Side-chain replacements in a minibinder against a CdiI immunity protein

The site posed a problem of mixed chemistry. Formed largely by loops, it set aromatic and aliphatic groups among acidic and basic side chains and exposed backbone, so a binder had to cover nonpolar surface without stranding polar groups. The target was a CdiI immunity protein domain-containing protein from Gammaproteobacteria, possibly a single domain of it, and the binder was a 78-residue helical minibinder. All structures and binding effects were computed, and none was measured.

Target sequence: MTEMKLKYPESEVDFDVSPAYFIGGFDVYDREETLEVHLNTFDPNNEDEFKKIFEECFFNTRKIDALTVDHKVELVRVLKSALDKSDYDFNKILLDDHDECFYMPSEWNIVDPRCFFENIYSLINKRWK

Starting binder sequence: MSEKREKAIELLKELVTIIHNRGSNGNPLLRLKVERYKDEIPEDISEEIEEIVYPDEDEDPDEIKRRVIELLQKVLKQ

In the starting model, the binder's first helix lay against target Tyr8, Val13 and Tyr21, its second met Tyr29, Arg31 and Glu100, and its fourth reached Ser11 and Arg62. Each mutant was compared with the parent, the best design up to that point. Replacements always refer to binder positions.

(1) L29N left predicted affinity essentially unchanged. Leu29, in helix 2, had rested against target Glu100 and Cys101, whereas the polar Asn29 touched only Glu100. The leucine's contact with Cys101 appeared dispensable, and the parent was kept.

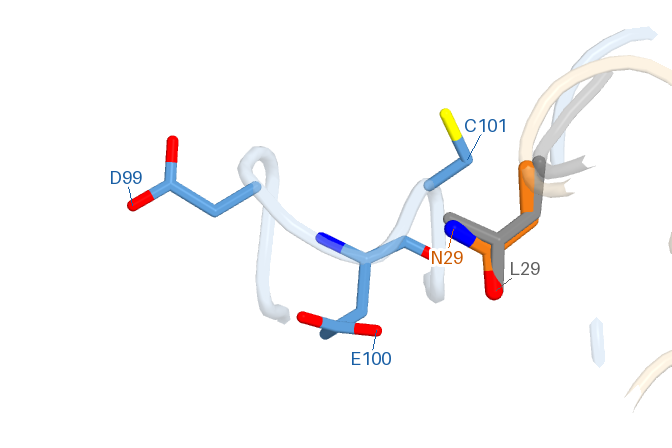
L29N beside target Asp99, Glu100 and Cys101, with the old side chain gray, the new one orange and target residues blue. Here and below, any dashes link polar atoms that lie close in one sampled model; only those that persist from model to model count as bonds in the text.

(2) K65Y gave a predicted gain. Lys65, in helix 4, had made no persistent target contact. Tyr65 lay against target Pro9 and hydrogen-bonded to its backbone, while binder Val16 gained contact with target Tyr8. A rigid ring with a hydroxyl plausibly suited a proline offering both nonpolar surface and a free carbonyl. This mutant became the parent.

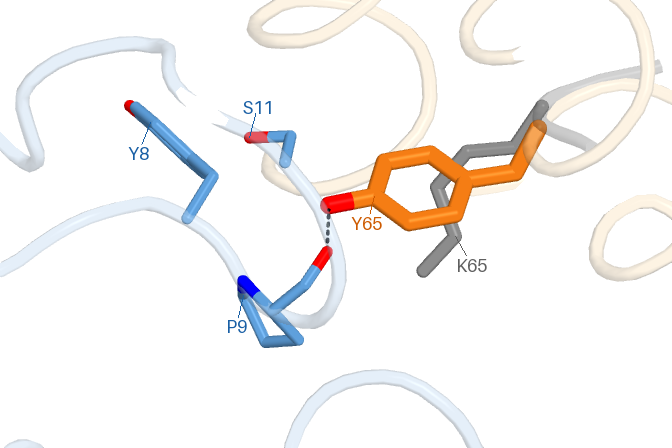
K65Y with target Tyr8, Pro9 and Ser11.

(3) N25S had no appreciable effect on predicted binding. Asn25, in helix 2, had hydrogen-bonded to the backbone of target Gly24; the shorter serine only grazed target Asp27 and Arg31. That bond seemed to contribute little, and the replacement was not retained.

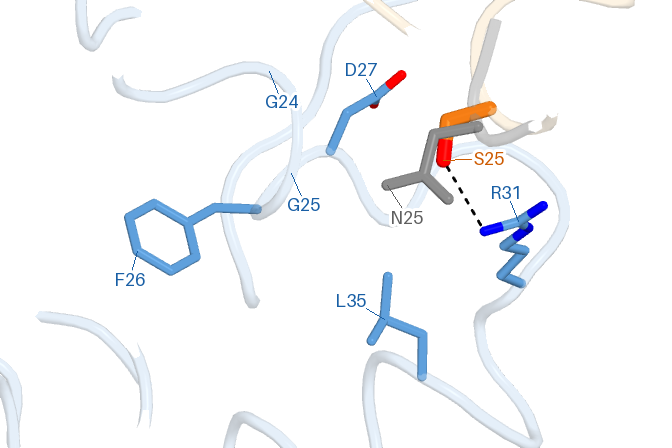
N25S with target Gly24, Asp27 and Arg31.

(4) The K13H, P28A, I69R mutant was a poorer predicted binder. His13 preserved the contact with target Val13, and Ala28 added target Cys101 to Tyr29. Arg69 kept the isoleucine's contacts with target Glu10 and Ser11, adding a salt bridge and a backbone hydrogen bond to Glu10. Binder Tyr65, however, no longer lay against target Pro9, which may have outweighed these additions.

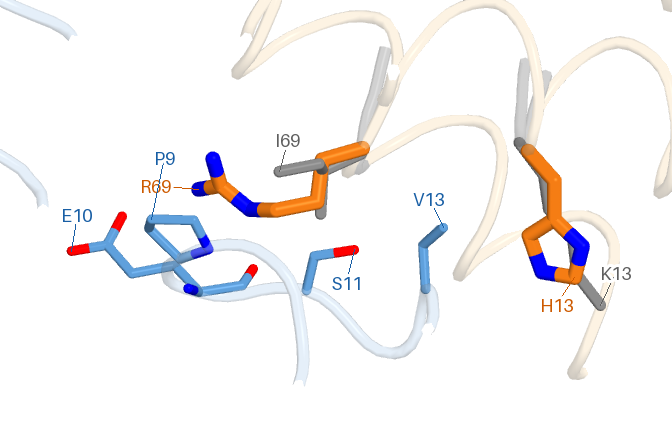
I69R and K13H with target Pro9, Glu10, Ser11 and Val13.

(5) With P28K, L32Y and D60E, predicted affinity held steady. Lys28 retained the proline's contact with target Tyr29 and formed a salt bridge to Asp30. Tyr32, like the leucine, only skimmed target Asp99, and neither acid at loop position 60 engaged the target consistently. The new ion pair brought no net benefit, perhaps because water competed for it.

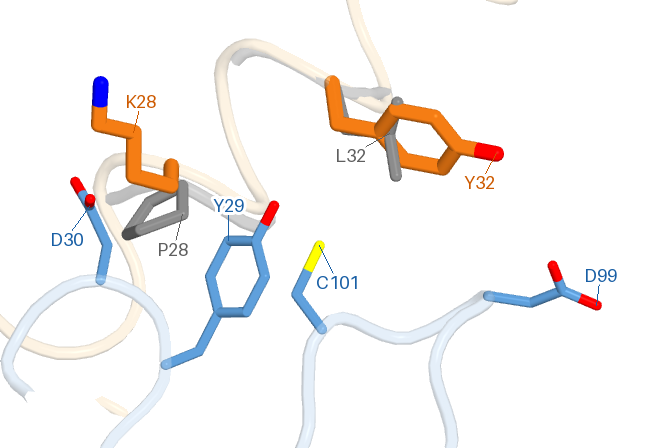
P28K and L32Y with target Tyr29, Asp30, Asp99 and Cys101.

(6) K13Y, R22I and D60A together were predicted to impair binding severely. No reliable bound arrangement emerged, so the new contacts could not be assessed. In the parent, Lys13 touched target Val13, Asp60 had no stable partner, and Arg22 paired with target Asp27 while hydrogen-bonding to the backbone of Glu100 and Cys101. Isoleucine can form none of those side-chain bonds, making R22I the likeliest, though unisolated, cause.

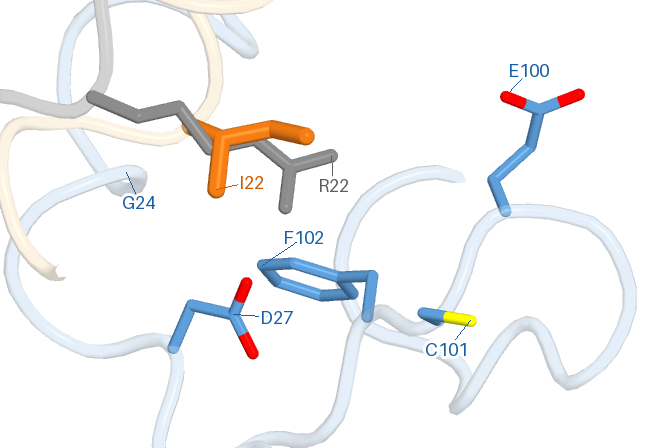
R22I with target Asp27, Glu100, Cys101 and Phe102.

(7) Predicted affinity fell with T17D. Thr17, in helix 1, had rested on target Tyr8; Asp17 kept that contact and added a hydrogen bond. Binder Asn21 switched from a backbone to a side-chain hydrogen bond with target Lys63, and binder Ile69 lost target Glu10. Stripping water from a carboxylate beside an aromatic ring may have cost more than the new bond returned.

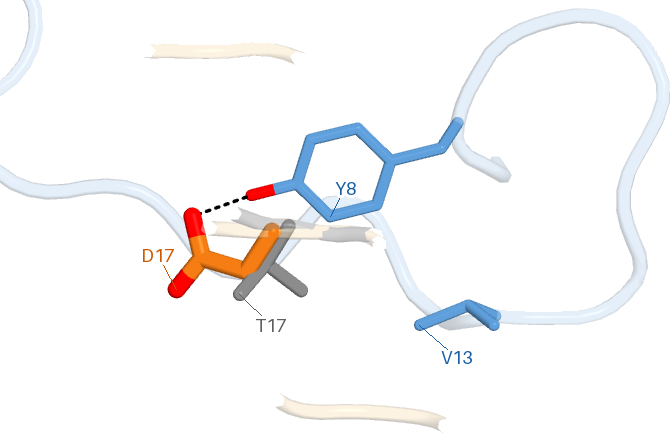
T17D with target Tyr8 and Val13.

(8) L29K was neutral for predicted binding. The lysine exchanged the leucine's contacts with target Glu100 and Cys101 for a salt bridge to Asp27. Binder Arg36 gained a salt bridge to target Glu100, but binder Arg22 came close to the like-charged target Arg31, and helix 1 lost contacts with target Tyr8 and Tyr21. These changes may have cancelled, and the parent stood.

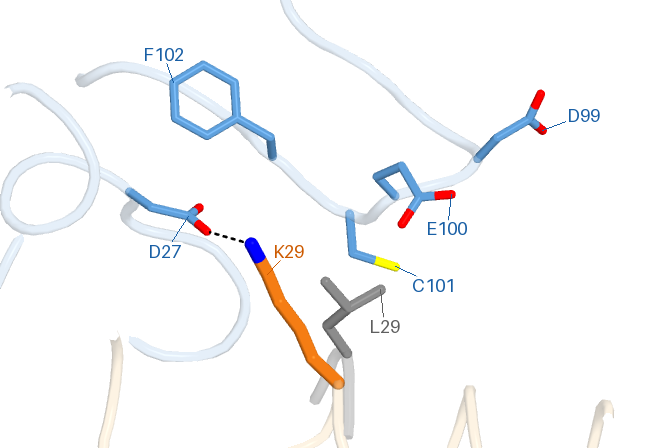
L29K with target Asp27, Glu100 and Cys101.

(9) T17P, N21I and I69N produced a better predicted binder. Pro17 extended the threonine's contact with target Tyr8 to Val13. Ile21 gave up the asparagine's interactions with Tyr8 but kept target Tyr21 and the backbone hydrogen bond with Lys63. Asn69 lost target Glu10 and hydrogen-bonded to Ser11. Binder Leu76 also reached target Glu12, while binder Lys33 lost its salt bridge to Glu100. Nonpolar groups by the tyrosines and an amide by the serine made a plausible match, although their contributions were not separated. All three passed into the new parent.

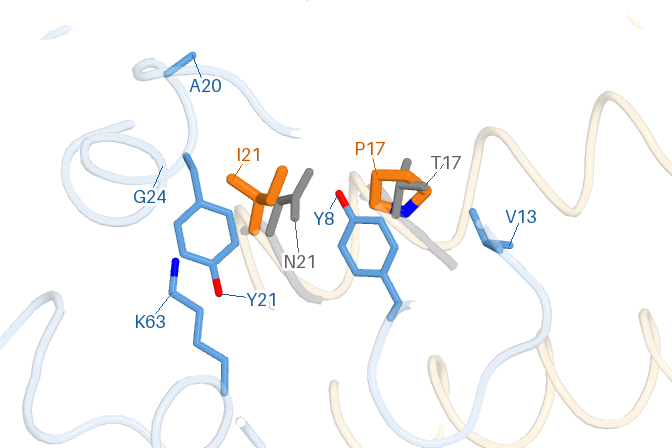
N21I and T17P with target Tyr8, Val13, Tyr21 and Lys63.

(10) V16Y caused a large predicted loss. Tyr16, in helix 1, touched target Tyr8 and Val13 just as the valine had, but binder Tyr65 lost its nonpolar contact with target Pro9. The larger ring probably crowded a space that valine already filled.

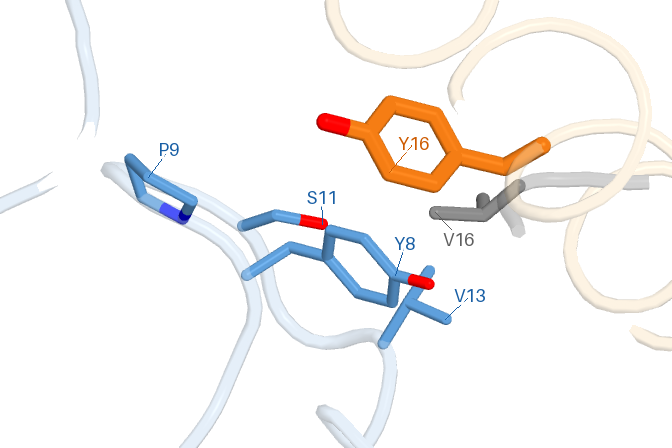
V16Y with target Tyr8, Pro9, Ser11 and Val13.

(11) N25S, made in the current parent, neither raised nor lowered predicted affinity. Here the serine reproduced the asparagine's hydrogen bonds to target Arg31 and the Asp27 backbone, although binder Ser24 lost its backbone bond to Arg31. Either small polar residue seemed adequate, and Asn25 stayed.

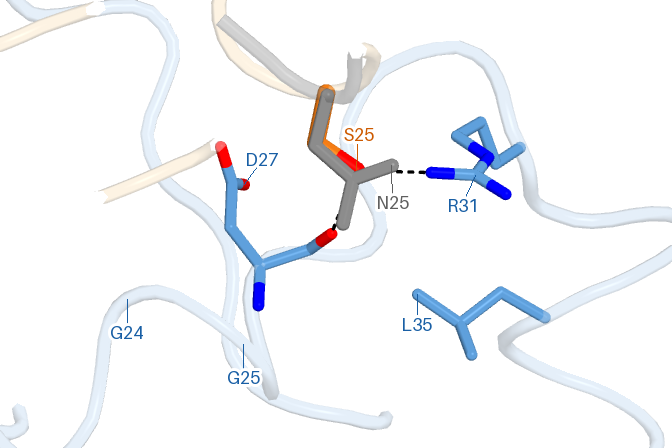
N25S with target Gly25, Asp27 and Arg31.

(12) For H20Q, R22I and L29V, predicted affinity fell sharply. Gln20 preserved the histidine's hydrogen bond to target Tyr21 and added one to the Lys63 backbone, but lost Pro9. Val29 contacted target Tyr29 instead of Glu100 and Cys101. Ile22 made only glancing contacts, forfeiting the arginine's bonds to target Asp27, Glu100 and Cys101 and its contact with Phe102. As in mutant 6, suspicion fell on R22I, though H20Q may have contributed.

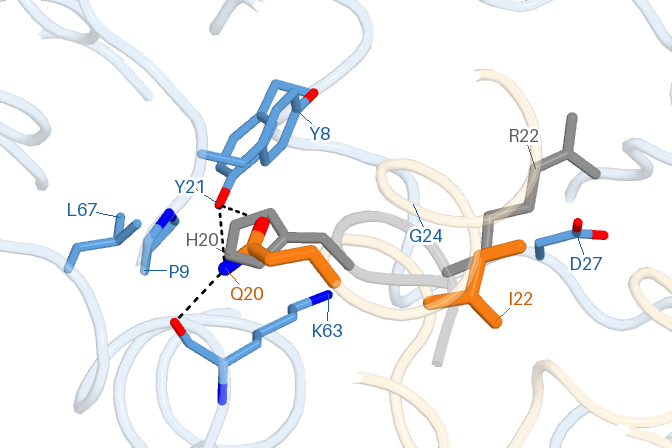
H20Q and R22I with target Tyr8, Pro9, Tyr21, Asp27 and Lys63.

(13) The P17V, P28K, Y65M mutant was a much poorer predicted binder. Val17 kept target Tyr8 but lost Val13, and Met65 retained neither of the tyrosine's interactions with target Pro9. Lys28 again paired with target Asp30, this time giving up Cys101. Since P28K had been tolerated in mutant 5, the other two replacements were the likelier causes.

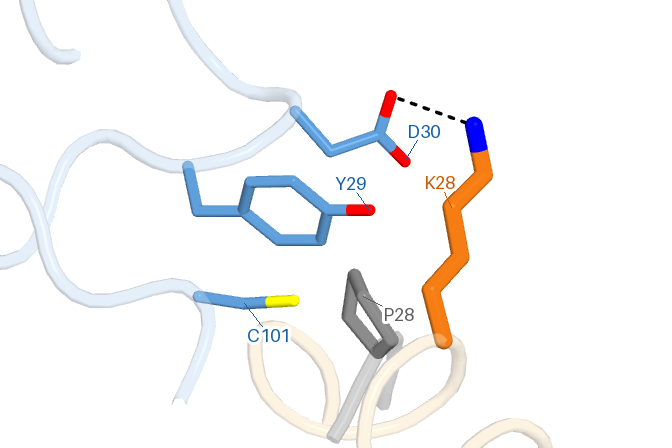
P28K with target Tyr29, Asp30 and Cys101.

(14) L32K made little difference to predicted affinity. Leu32, in helix 2, had only brushed target Asp99 and Cys101, whereas Lys32 hydrogen-bonded to the Asp99 backbone. A bond from a flexible side chain at the rim was probably worth little, and it was not carried forward.

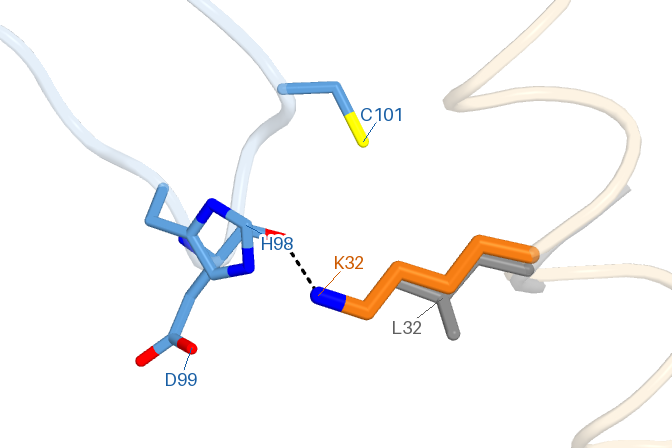
L32K with target His98, Asp99 and Cys101.

(15) A large predicted loss followed V16D, P28T and D62Y. Asp16 hydrogen-bonded to target Ser11 and kept Val13, but lost Tyr8. Thr28 traded target Cys101 for a hydrogen bond to Asp30. Tyr62, in helix 4, bonded to target Glu10 in place of the aspartate's salt bridge with Arg62. Both the charge introduced at a nonpolar position and the broken ion pair could have been responsible.

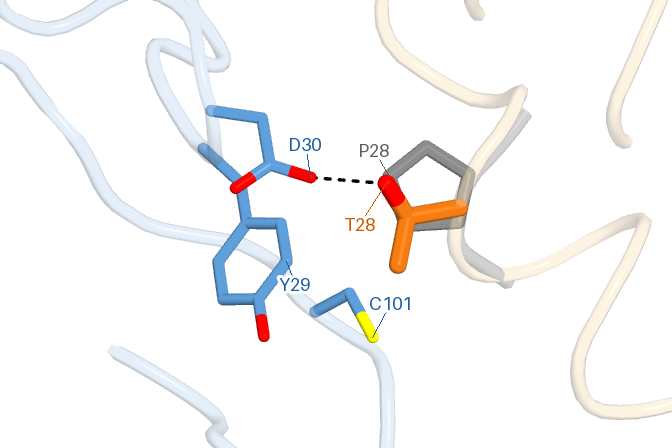
P28T with target Tyr29, Asp30 and Cys101.

(16) P17F, R36M and Y65F were predicted to impair binding strongly. Phe17 touched target Tyr8 but no longer Val13, and Met36 lost the arginine's marginal contact with target Asp99. Phe65, lacking the hydroxyl, could not bond to the target Pro9 backbone and only skirted that loop. This suggested that the hydroxyl held the ring in place, but the bulk of Phe17 was an equally possible cause.

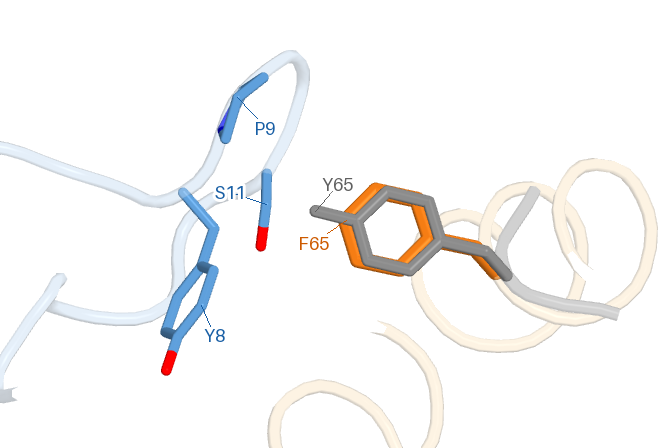
Y65F with target Tyr8, Pro9 and Ser11.

(17) K13R, H20F and D60E lowered predicted affinity. Arg13 still touched target Val13, while Glu60 lacked the salt bridge that Asp60 made to target Arg62 in this parent. Phe20 extended the histidine's contacts to target Ala66 and Leu67 but could not hydrogen-bond to Tyr21. The added nonpolar contact apparently did not offset the polar losses.

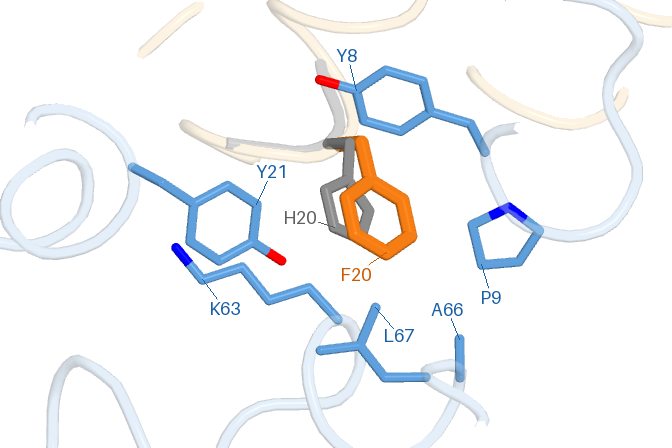
H20F with target Tyr21, Lys63, Ala66 and Leu67.

(18) Predicted binding was indifferent to Q73N. Both amides, in helix 4, lay at the edge of contact with target Glu12, so shortening the side chain had little to disturb. The parent was retained.

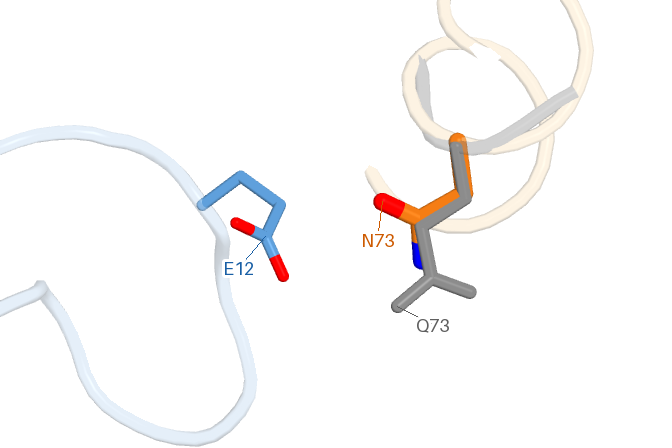
Q73N with target Glu12.

(19) With H20W, L32Y and N69Q, predicted affinity dropped steeply. Trp20 kept the histidine's contacts, including the hydrogen bond to target Tyr21, and added Ala66 and Leu67. Tyr32 settled against target Cys101, and Gln69 preserved the bond to target Ser11. Only binder Leu76 lost its contact, with target Glu12. The contacts did not explain so large a fall, although strain from the bulky indole was possible.

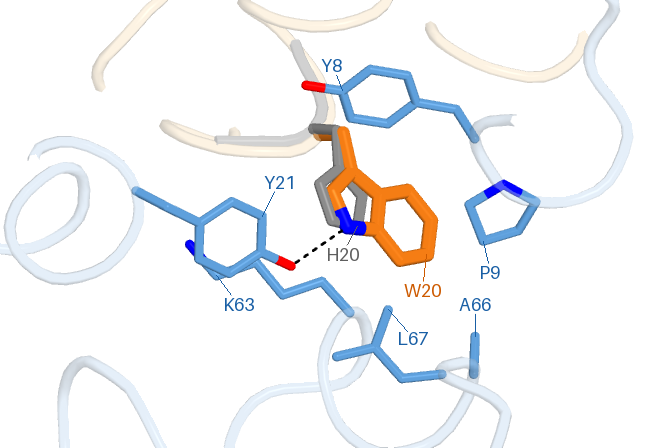
H20W with target Tyr21, Lys63, Ala66 and Leu67.

The best design overall was mutant 9, which carried T17P, N21I, K65Y and I69N. It was a far better predicted binder than the starting design, and its interface was modelled with confidence.

Final binder sequence: MSEKREKAIELLKELVPIIHIRGSNGNPLLRLKVERYKDEIPEDISEEIEEIVYPDEDEDPDEIYRRVNELLQKVLKQ

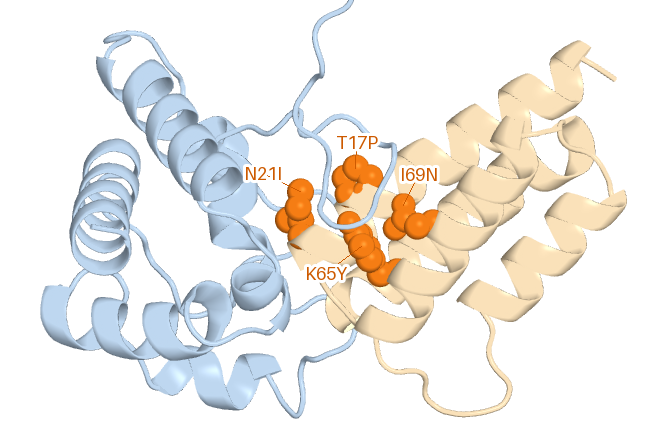
The final complex, with the target pale blue, the binder pale orange and side chains that differ from the start as orange spheres.

The predictions favored compact nonpolar side chains against target Tyr8, Val13 and Tyr21, supplied by binder Val16, Pro17 and Ile21. They also favored groups combining close contact with a hydrogen bond: binder Tyr65 at target Pro9, His20 at Tyr21 and Asn69 at Ser11. Binder Arg22 appeared to anchor the other side of the site through target Asp27 and the Glu100 and Cys101 backbone, with binder Asp60 and Asp62 pairing with target Arg62. Of these preferences, only Tyr65 and Val16 rested on single replacements; the rest were inferred from combined ones.

The models disfavored a large ring at binder position 16, an acid at 17, and combinations that put an acid at 16 or replaced Pro17, His20, Arg22 or Tyr65. Positions 25, 29, 32 and 73 tolerated the single replacements tried. Extra salt bridges and hydrogen bonds at the rim brought no predicted gain, so the predictions favored keeping a close fit around target Tyr8 and Pro9 over adding peripheral contacts.